Engineer: The target is a glutaredoxin domain-containing protein from Saccharomycetales: MSKEYIERAQGLINRHPYLMLSKSWCPDCHYTYEIWNQYNVKEKVHIIELDKFEDQNEADELEKAFTEIAGRKWVPTIFFNGKILGTEEDLKAWTKEGKLTEIFKDSNLIN

The starting binder is a nanobody, numbered sequentially rather than by an antibody scheme: QVQLQESGGGLVQAGGSLRLSCAASGNIFSLNSMGWYRQAPGKEREFVAAISRDGRTIYADSVKGRFTISRDNAKNTVYLQMNSLKPEDTAVYYCASISSGYWGQGTQVTVSS

Backbone model:
Amino acid sequence: MSKEYIERAQGLINRHPYLMLSKSWCPDCHYTYEIWNQYNVKEKVHIIELDKFEDQNEADELEKAFTEIAGRKWVPTIFFNGKILGTEEDLKAWTKEGKLTEIFKDSNLIN
Amino acid sequence: QVQLQESGGGLVQAGGSLRLSCAASGNIFSLNSMGWYRQAPGKEREFVAAISRDGRTIYADSVKGRFTISRDNAKNTVYLQMNSLKPEDTAVYYCASISSGYWGQGTQVTVSS
């Protein structure tokens, strides 16, 4: 695991209040994009589409770094305010429980 | 580790059909969106089709209307039905666990004119 890529991934997590690790062909990521659009917040979320990198070796190393930080190799993985929030599975669960809007308000993603 | 094994490749004439299968490790399969990629000689690997756990599908434009992705959760298997095959579909086809990013070994599909 390259120390440079760990530092780069952590820097991205710290620099962007709302960060999403993604792949453009992933249906679970598309579900998450629909959530961002539903709340009109897609422009607030910094989205990293790993499959769109010109250098796929760089994308692989960055994915390994995010995996180390998150404890799981998964897309989508979402970070709010420097901390892991969860994945599309958590968004689905919170929607079913009626908690999603409250979570977004608590994170200052929405008013 | 994740184990993904493709099968069903072979030689087929243009206009023909093939069905590819990919057997996956149980809990990896049940947790993941699954997909197919392909790589022709001298070209970069390209996306073909994906299917989520709940059946949502995405297709590359080049295969829409000709290819169908499906999954059988009881058998931990994802399928790619390929109809109206063209010589440009000739490639090694790879199964992938898209969400977790693991790949199979590939199966050769050759479409003769």
């Amino acid at each position: 695991m390259s120390k440079e890529y760990i530092e780069r991934a952590q820097g991205l997590i710290n620099r962007h209040p709302y960060l999403m690790l993604s792949k453009s062909w992933c249906p679970d990521c598309h579900y998450t994009y629909e959530i961002w659009n539903q709340y009109n917040v897609k422009e607030k979320v910094h989205i990293i589409e790993l499959d769109k990198f010109e250098d796929q070796n760089e994308a692989d190393e960055l994915e390994k770094a995010f995996t180390e930080i998150a404890g799981r190799k998964w897309v989508p993985t979402i970070f709010f305010n420097g901390k892991i929030l969860g994945t599309e599975e958590d968004l689905k669960a919170w929607t079913k429980e009626g908690k999603l809007t409250e979570i977004f308000k608590d994170s200052n993603l929405i008013n | 580790q994740v184990q993904l094994q493709e099968s069903g490749g072979g030689l087929v004439q243009a206009g023909g059909s093939l069905r590819l299968s990919c057997a996956a490790s149980g809990n990896i399969f049940s947790l993941n969106s699954m997909g197919w990629y392909r790589q022709a000689p001298g070209k970069e690997r390209e996306f073909v089709a994906a299917i989520s756990r709940d059946g949502r599908t995405i297709y590359a434009d080049s295969v829409k209307g000709r290819f169908t992705i499906s999954r059988d959760n009881a058998k931990n298997t994802v399928y790619l039905q390929m109809n109206s095959l063209k010589p440009e579909d000739t490639a090694v086809y790879y199964c992938a666990s898209i969400s977790s990013g693991y790949w199979g070994q590939g199966t050769q599909v050759t479409v003769s004119s």

What does the site look like?

Analyst: The target presents Trp25, Cys26, Lys73, Trp74, Val75 and Pro76 in loops, and Pro27, Asp28, His30, Tyr31, Glu34, Glu88, Glu89 and Lys92 in helices. All structures and binding outcomes here are computational predictions, with nothing measured.

Engineer: What does N32Y do in CDR1?

Analyst: It ranks lower than the starting design. The binder's Asn32 rests against the target's Trp74, while tyrosine leaves no reliable pose. The ring may be too bulky there.

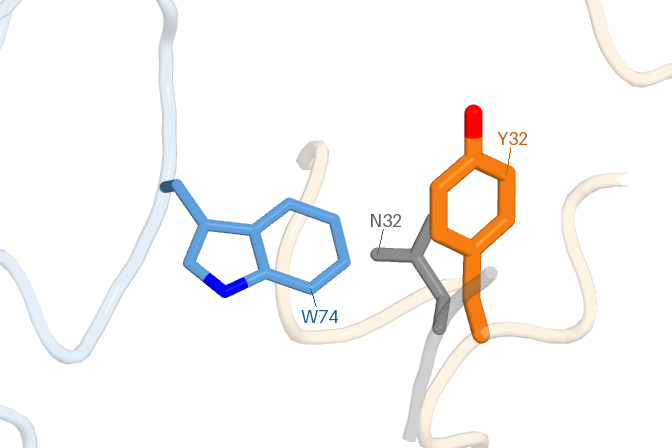
N32Y beside target Trp74, with the old side chain gray, the new one orange and target residues blue. In every panel, a dashed line is a polar contact in that particular model; some don't hold up in repeat predictions, and the text doesn't count them.

Engineer: And its neighbor, S33R?

Analyst: That is a predicted loss. The binder's Ser33 lies against target Pro27 and hydrogen-bonds to Asp28. Arginine could pair with an aspartate, but the placement becomes uncertain, suggesting too little room.

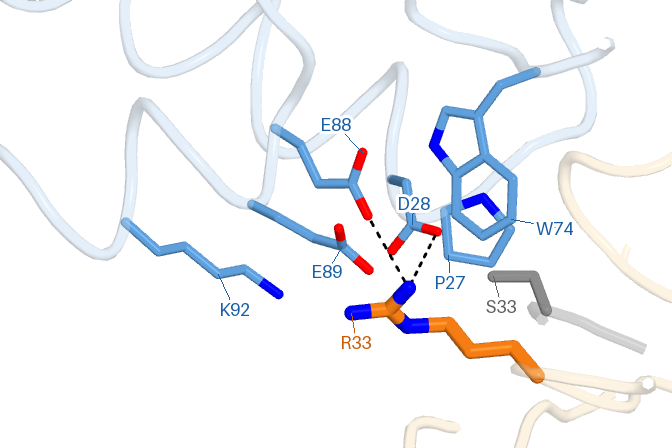
S33R with target Pro27, Asp28, Trp74, Glu88, Glu89 and Lys92.

Engineer: What about R53K in CDR2?

Analyst: It ranks higher and becomes the best design so far. Lysine keeps arginine's salt bridge to target Glu89, so the contacts don't explain the gain.

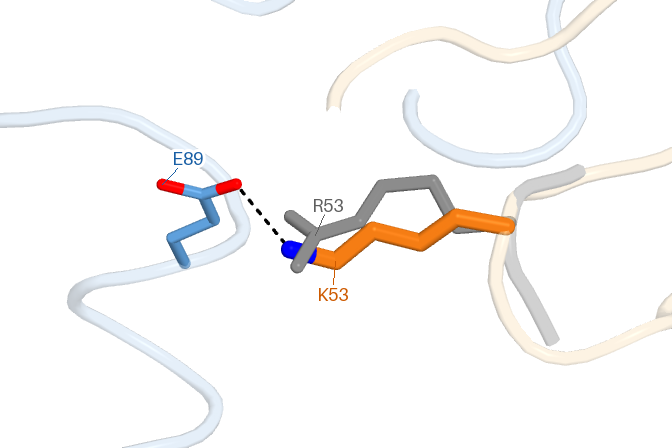
R53K with target Glu89.

Engineer: On that design, how do N32V and S99M fare together?

Analyst: They bring a large predicted loss, with no dependable pose. Besides Asn32's contact, they disturb CDR3's Ser99, which hydrogen-bonds to target Asp28, touches Trp74 and bonds backbone to backbone with Val75. Methionine cannot replace that hydroxyl, though either edit could be responsible.

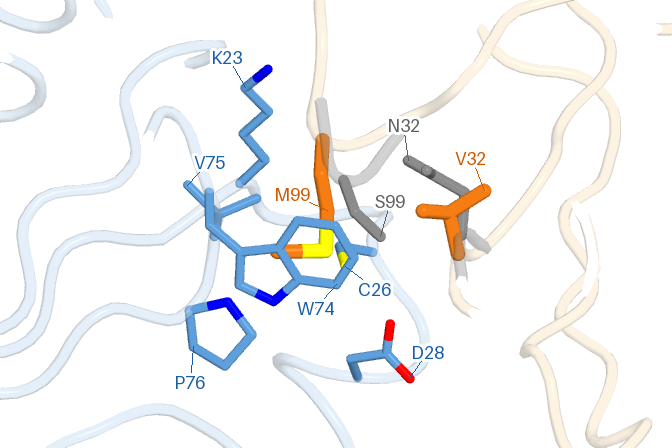
S99M and N32V laid onto the earlier design's pose, with target Lys23, Cys26, Asp28, Trp74, Val75 and Pro76.

Engineer: What happens with D54P in CDR2?

Analyst: The design ranks lower, and its docking is uncertain. In the best design so far, Asp54 forms a salt bridge with target Lys92. Proline removes the charge and restricts the backbone, and either might matter.

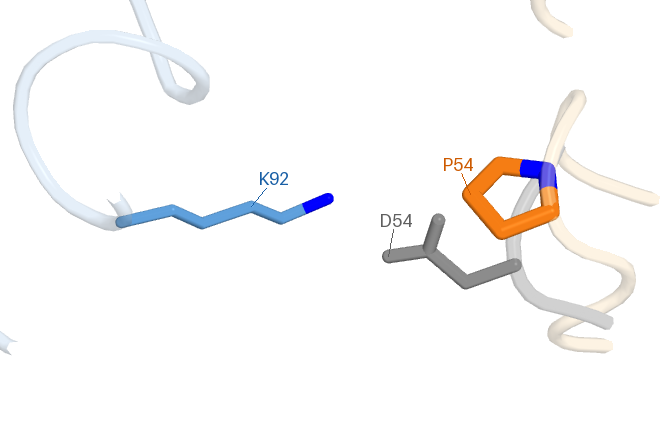
D54P with target Lys92.

Engineer: And R56I with S99R?

Analyst: That pair ranks far lower, without a trustworthy pose. Isoleucine cannot make the salt bridge from CDR2's Arg56 to target Glu34, and arginine may crowd Ser99's spot. Their effects can't be separated.

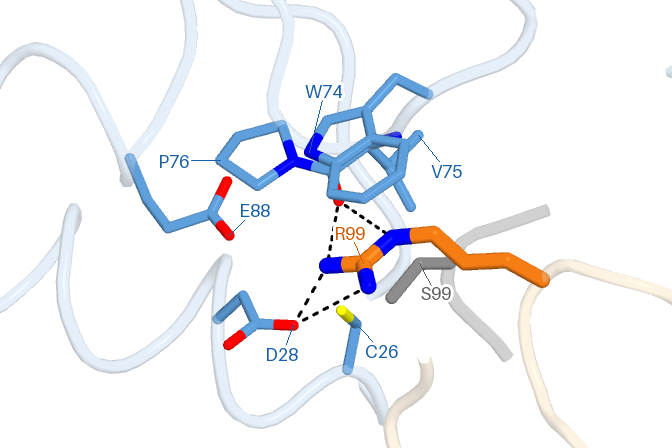
S99R with target Cys26, Asp28, Trp74, Val75, Pro76 and Glu88.

Engineer: How about L31A in CDR1 with I58V in CDR2?

Analyst: The result is a predicted loss. Binder position 31 only grazes target Trp74 either way. Valine keeps Ile58's contacts with target Pro27 and His30 but loses Trp25, which the binder's Tyr37 and Ile98 now meet. Trimming nonpolar side chains may loosen the fit, though neither edit is isolated.

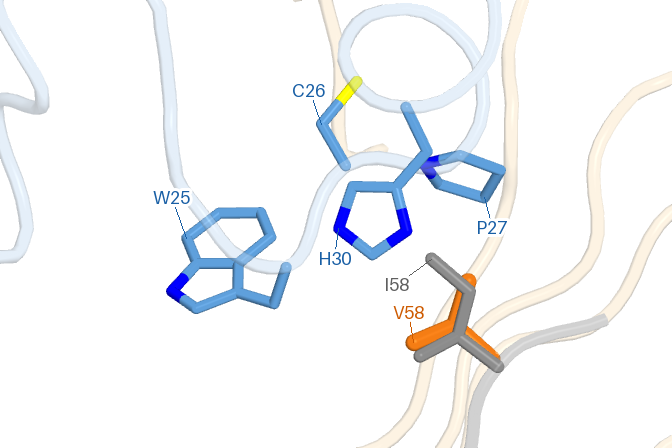
I58V with target Trp25, Cys26, Pro27 and His30.

Engineer: What does N32Y do now that Lys53 is present?

Analyst: It ranks lower again. Asn32's contact with target Trp74 gives way to an unsettled pose, consistent with crowding.

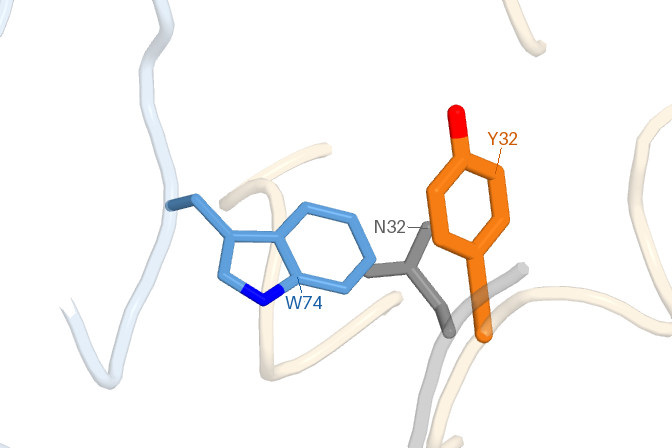
N32Y with target Trp74.

Engineer: And L31I with S99R?

Analyst: This is a predicted loss with no clear placement. The binder's Leu31 only brushes target Trp74, so replacing the well-connected Ser99 seems the likelier cause, though unproven.

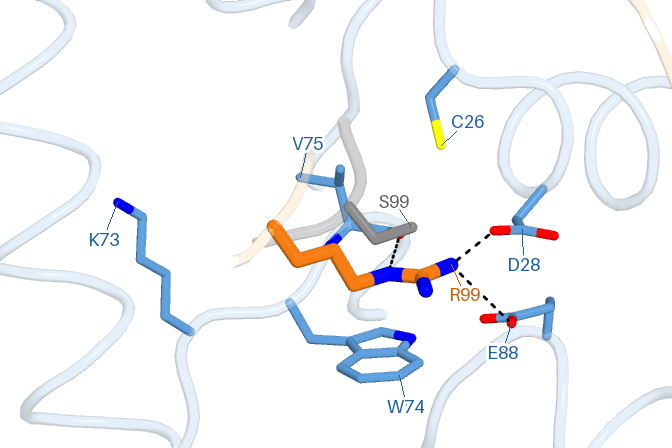
S99R with target Cys26, Asp28, Lys73, Trp74, Val75 and Glu88.

Engineer: What about N32Q with S33N?

Analyst: Together they rank far lower, and no convincing pose emerges. Both stay polar but grow, which may disrupt the original fit against target Trp74, Pro27 and Asp28.

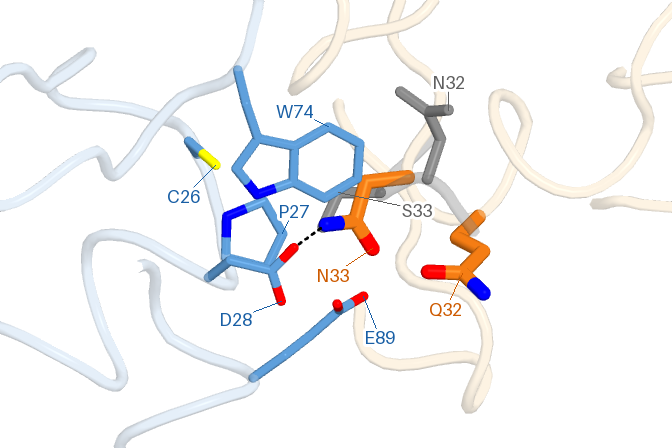
S33N and N32Q with target Cys26, Pro27, Asp28, Trp74 and Glu89.

Engineer: How do S99N and S100N fare in CDR3?

Analyst: They give a large predicted gain, making this the best design so far. Asn99 retains serine's contacts and adds a hydrogen bond to the backbone of target Val75. Ser100 was only skimming target Lys73, whereas Asn100 lies against Trp74. Target Trp25 also trades the binder's Ile58 for Tyr37 and Ile98. The amides plausibly reach partners that serine cannot, but the credit belongs to the pair.

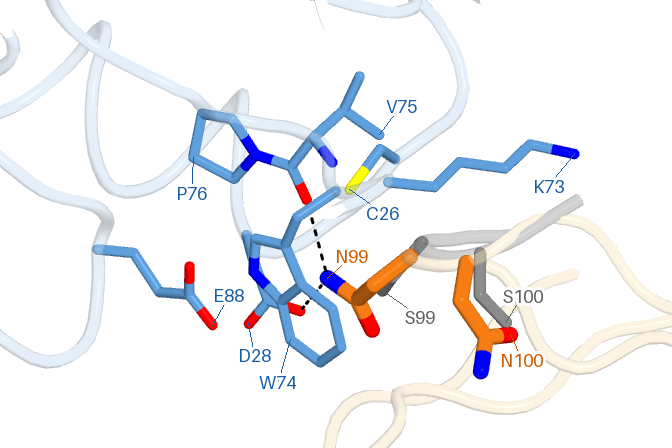
S99N and S100N with target Cys26, Asp28, Lys73, Trp74, Val75, Pro76 and Glu88.

Engineer: From there, what does S30R do in CDR1?

Analyst: It ranks about the same and isn't kept. Neither side chain makes lasting contact with the target.

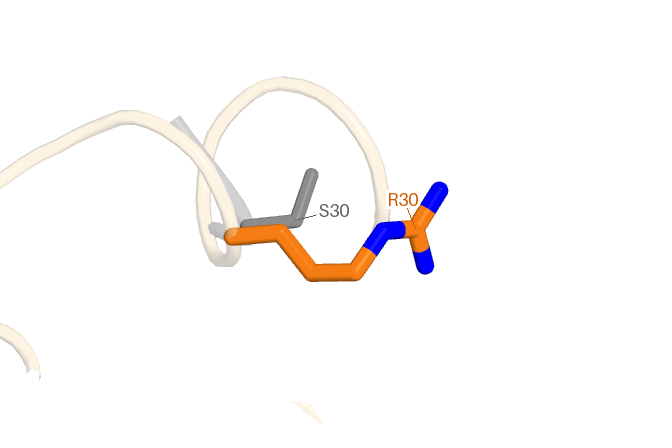
S30R, with no target residue close enough to draw.

Engineer: And T57I in CDR2 with I98T in CDR3?

Analyst: This ranks higher and is now the best design so far. Binder position 57 has no persistent target contact either way. Thr98 keeps isoleucine's contact with target Trp25 but leaves Cys26, while the binder's Asn100 gains a backbone hydrogen bond to target Lys73. A smaller residue may let CDR3 settle, though T57I could contribute indirectly.

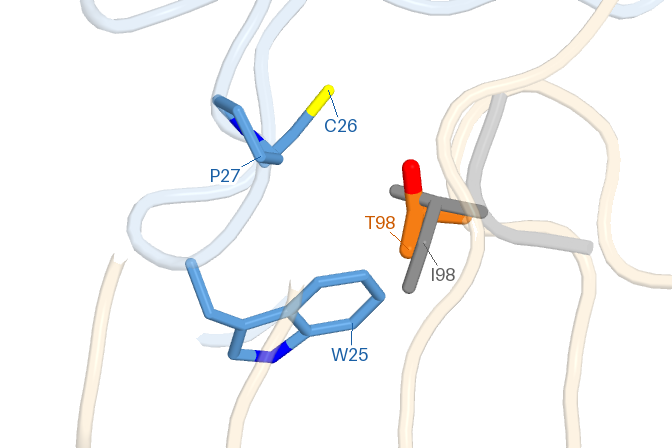
I98T with target Trp25, Cys26 and Pro27.

Engineer: On that design, what about R56Y with N99D?

Analyst: The predicted loss is large. Arg56 now lies along target Pro27 and Tyr31 while pairing with Glu34; tyrosine touches Pro27 and His30 and loses the salt bridge. Asp99 keeps the Trp74 contact and the backbone pairing with Val75, but loses asparagine's other hydrogen bonds and puts negative charge near target Asp28 and Glu88. Both edits probably hurt, even though the binder's Thr98 gains contact with target Cys26.

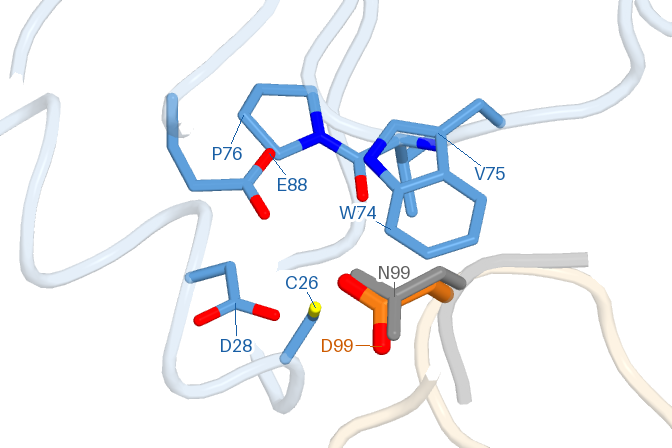
N99D with target Cys26, Asp28, Trp74, Val75, Pro76 and Glu88.

Engineer: What does S52I do in CDR2?

Analyst: It ranks far lower. The binder's Ser52 sits against target Pro27, and isoleucine yields no credible pose, presumably because the space is tight.

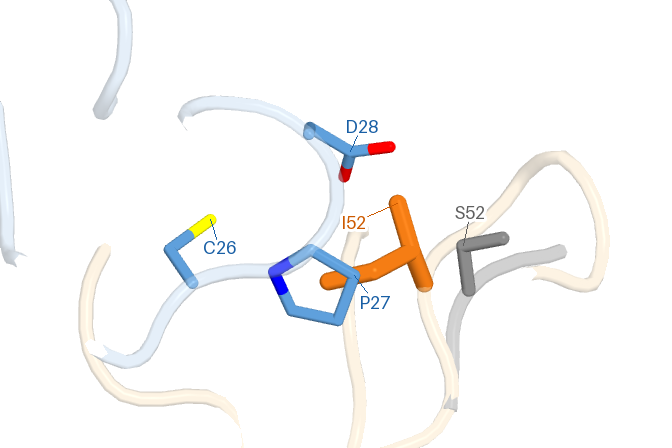
S52I laid onto the earlier design's pose, with target Cys26, Pro27 and Asp28.

Engineer: And N99G alone?

Analyst: That brings a large predicted loss. Glycine only brushes target Lys73, Trp74 and Val75, and Asn99's hydrogen bonds vanish, even the one between backbones. The side chain seems to hold the loop in place.

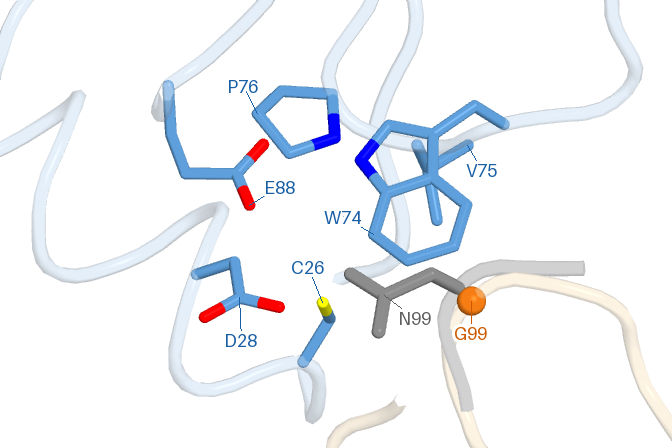
N99G with target Cys26, Asp28, Trp74, Val75, Pro76 and Glu88.

Engineer: How about R56S with N100H?

Analyst: The design ranks far lower, its position unresolved. Serine lacks the reach and charge for target Glu34, and histidine may disturb Asn100's fit at target Lys73 and Trp74. Either could account for it.

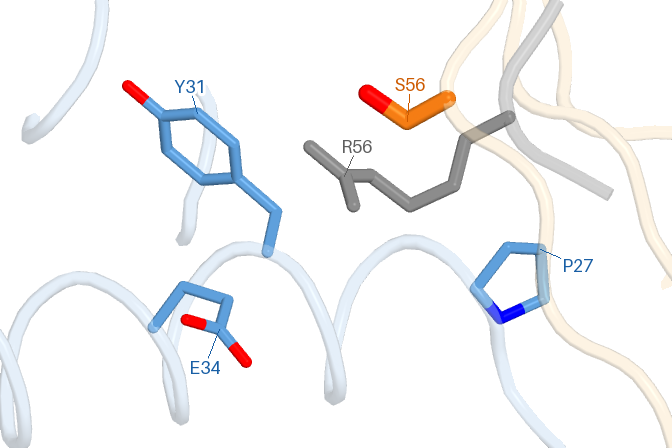
R56S with target Pro27, Tyr31 and Glu34.

Engineer: And S33T with R56Q?

Analyst: Here too the predicted loss is large and the pose unreliable. Threonine keeps a hydroxyl but adds a methyl near target Pro27, and glutamine lacks the charge that pairs with target Glu34. The blame can't be divided.

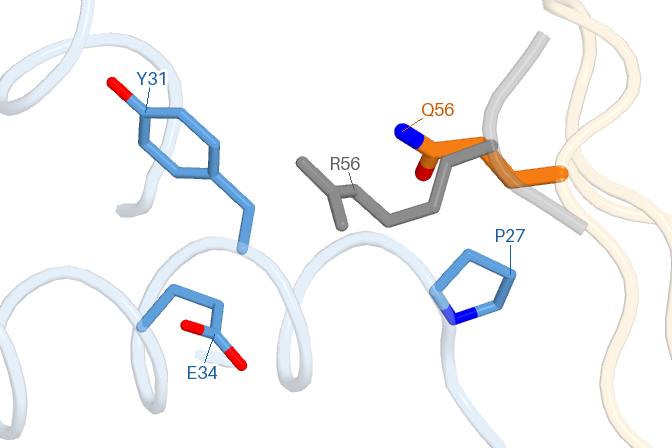
R56Q with target Pro27, Tyr31 and Glu34.

Engineer: What does T98L do?

Analyst: It ranks far lower. Thr98 rests on target Trp25, whereas leucine makes only glancing contact with Trp25, Cys26, Pro27 and Val75. Isoleucine also fit here, so shape may matter more than size: it and threonine branch close to the backbone, and leucine branches farther out.

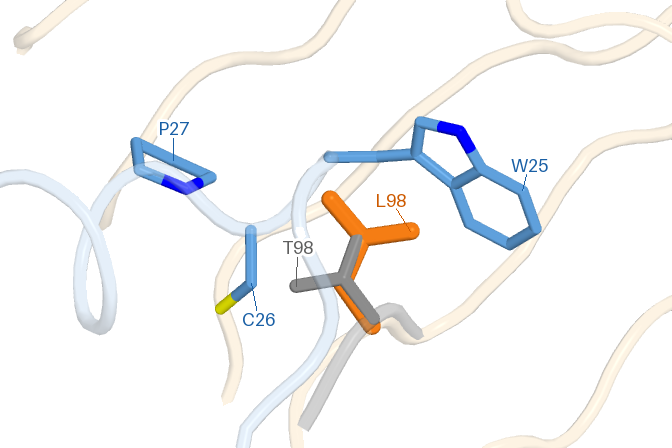
T98L with target Trp25, Cys26 and Pro27.

Engineer: Which design is best overall?

Analyst: The one carrying R53K, T57I, I98T, S99N and S100N. It ranks far higher than the start and has a confidently predicted interface: QVQLQESGGGLVQAGGSLRLSCAASGNIFSLNSMGWYRQAPGKEREFVAAISKDGRIIYADSVKGRFTISRDNAKNTVYLQMNSLKPEDTAVYYCASTNNGYWGQGTQVTVSS

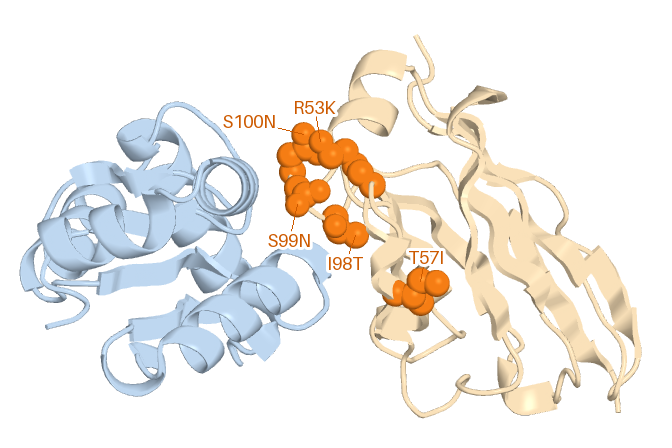
The final complex, target pale blue and binder pale orange, with side chains that differ from the start as orange spheres.

Engineer: So what does this target want from a binder?

Analyst: The predictions favor compact polar residues at the center. The binder's Asn99 bonds to target Asp28 and Val75, Asn32 and Asn100 lie against Trp74, and the small Ser33, Ala50 and Ser52 accommodate Pro27. Target Trp25 meets the binder's Thr98 and framework aromatics Tyr37 and Phe47, while Ile58 covers target Pro27 and His30.

In CDR2, they favor complementary charges: Lys53 for target Glu89, Asp54 for Lys92 and Arg56 for Glu34. Every design replacing Arg56 ranks far lower, though each also carries another edit.

They disfavor bulk at binder positions 32, 33 and 52, proline at 54, leucine at 98 and glycine at 99. On evidence from paired edits only, long or acidic side chains at 99 also look best avoided.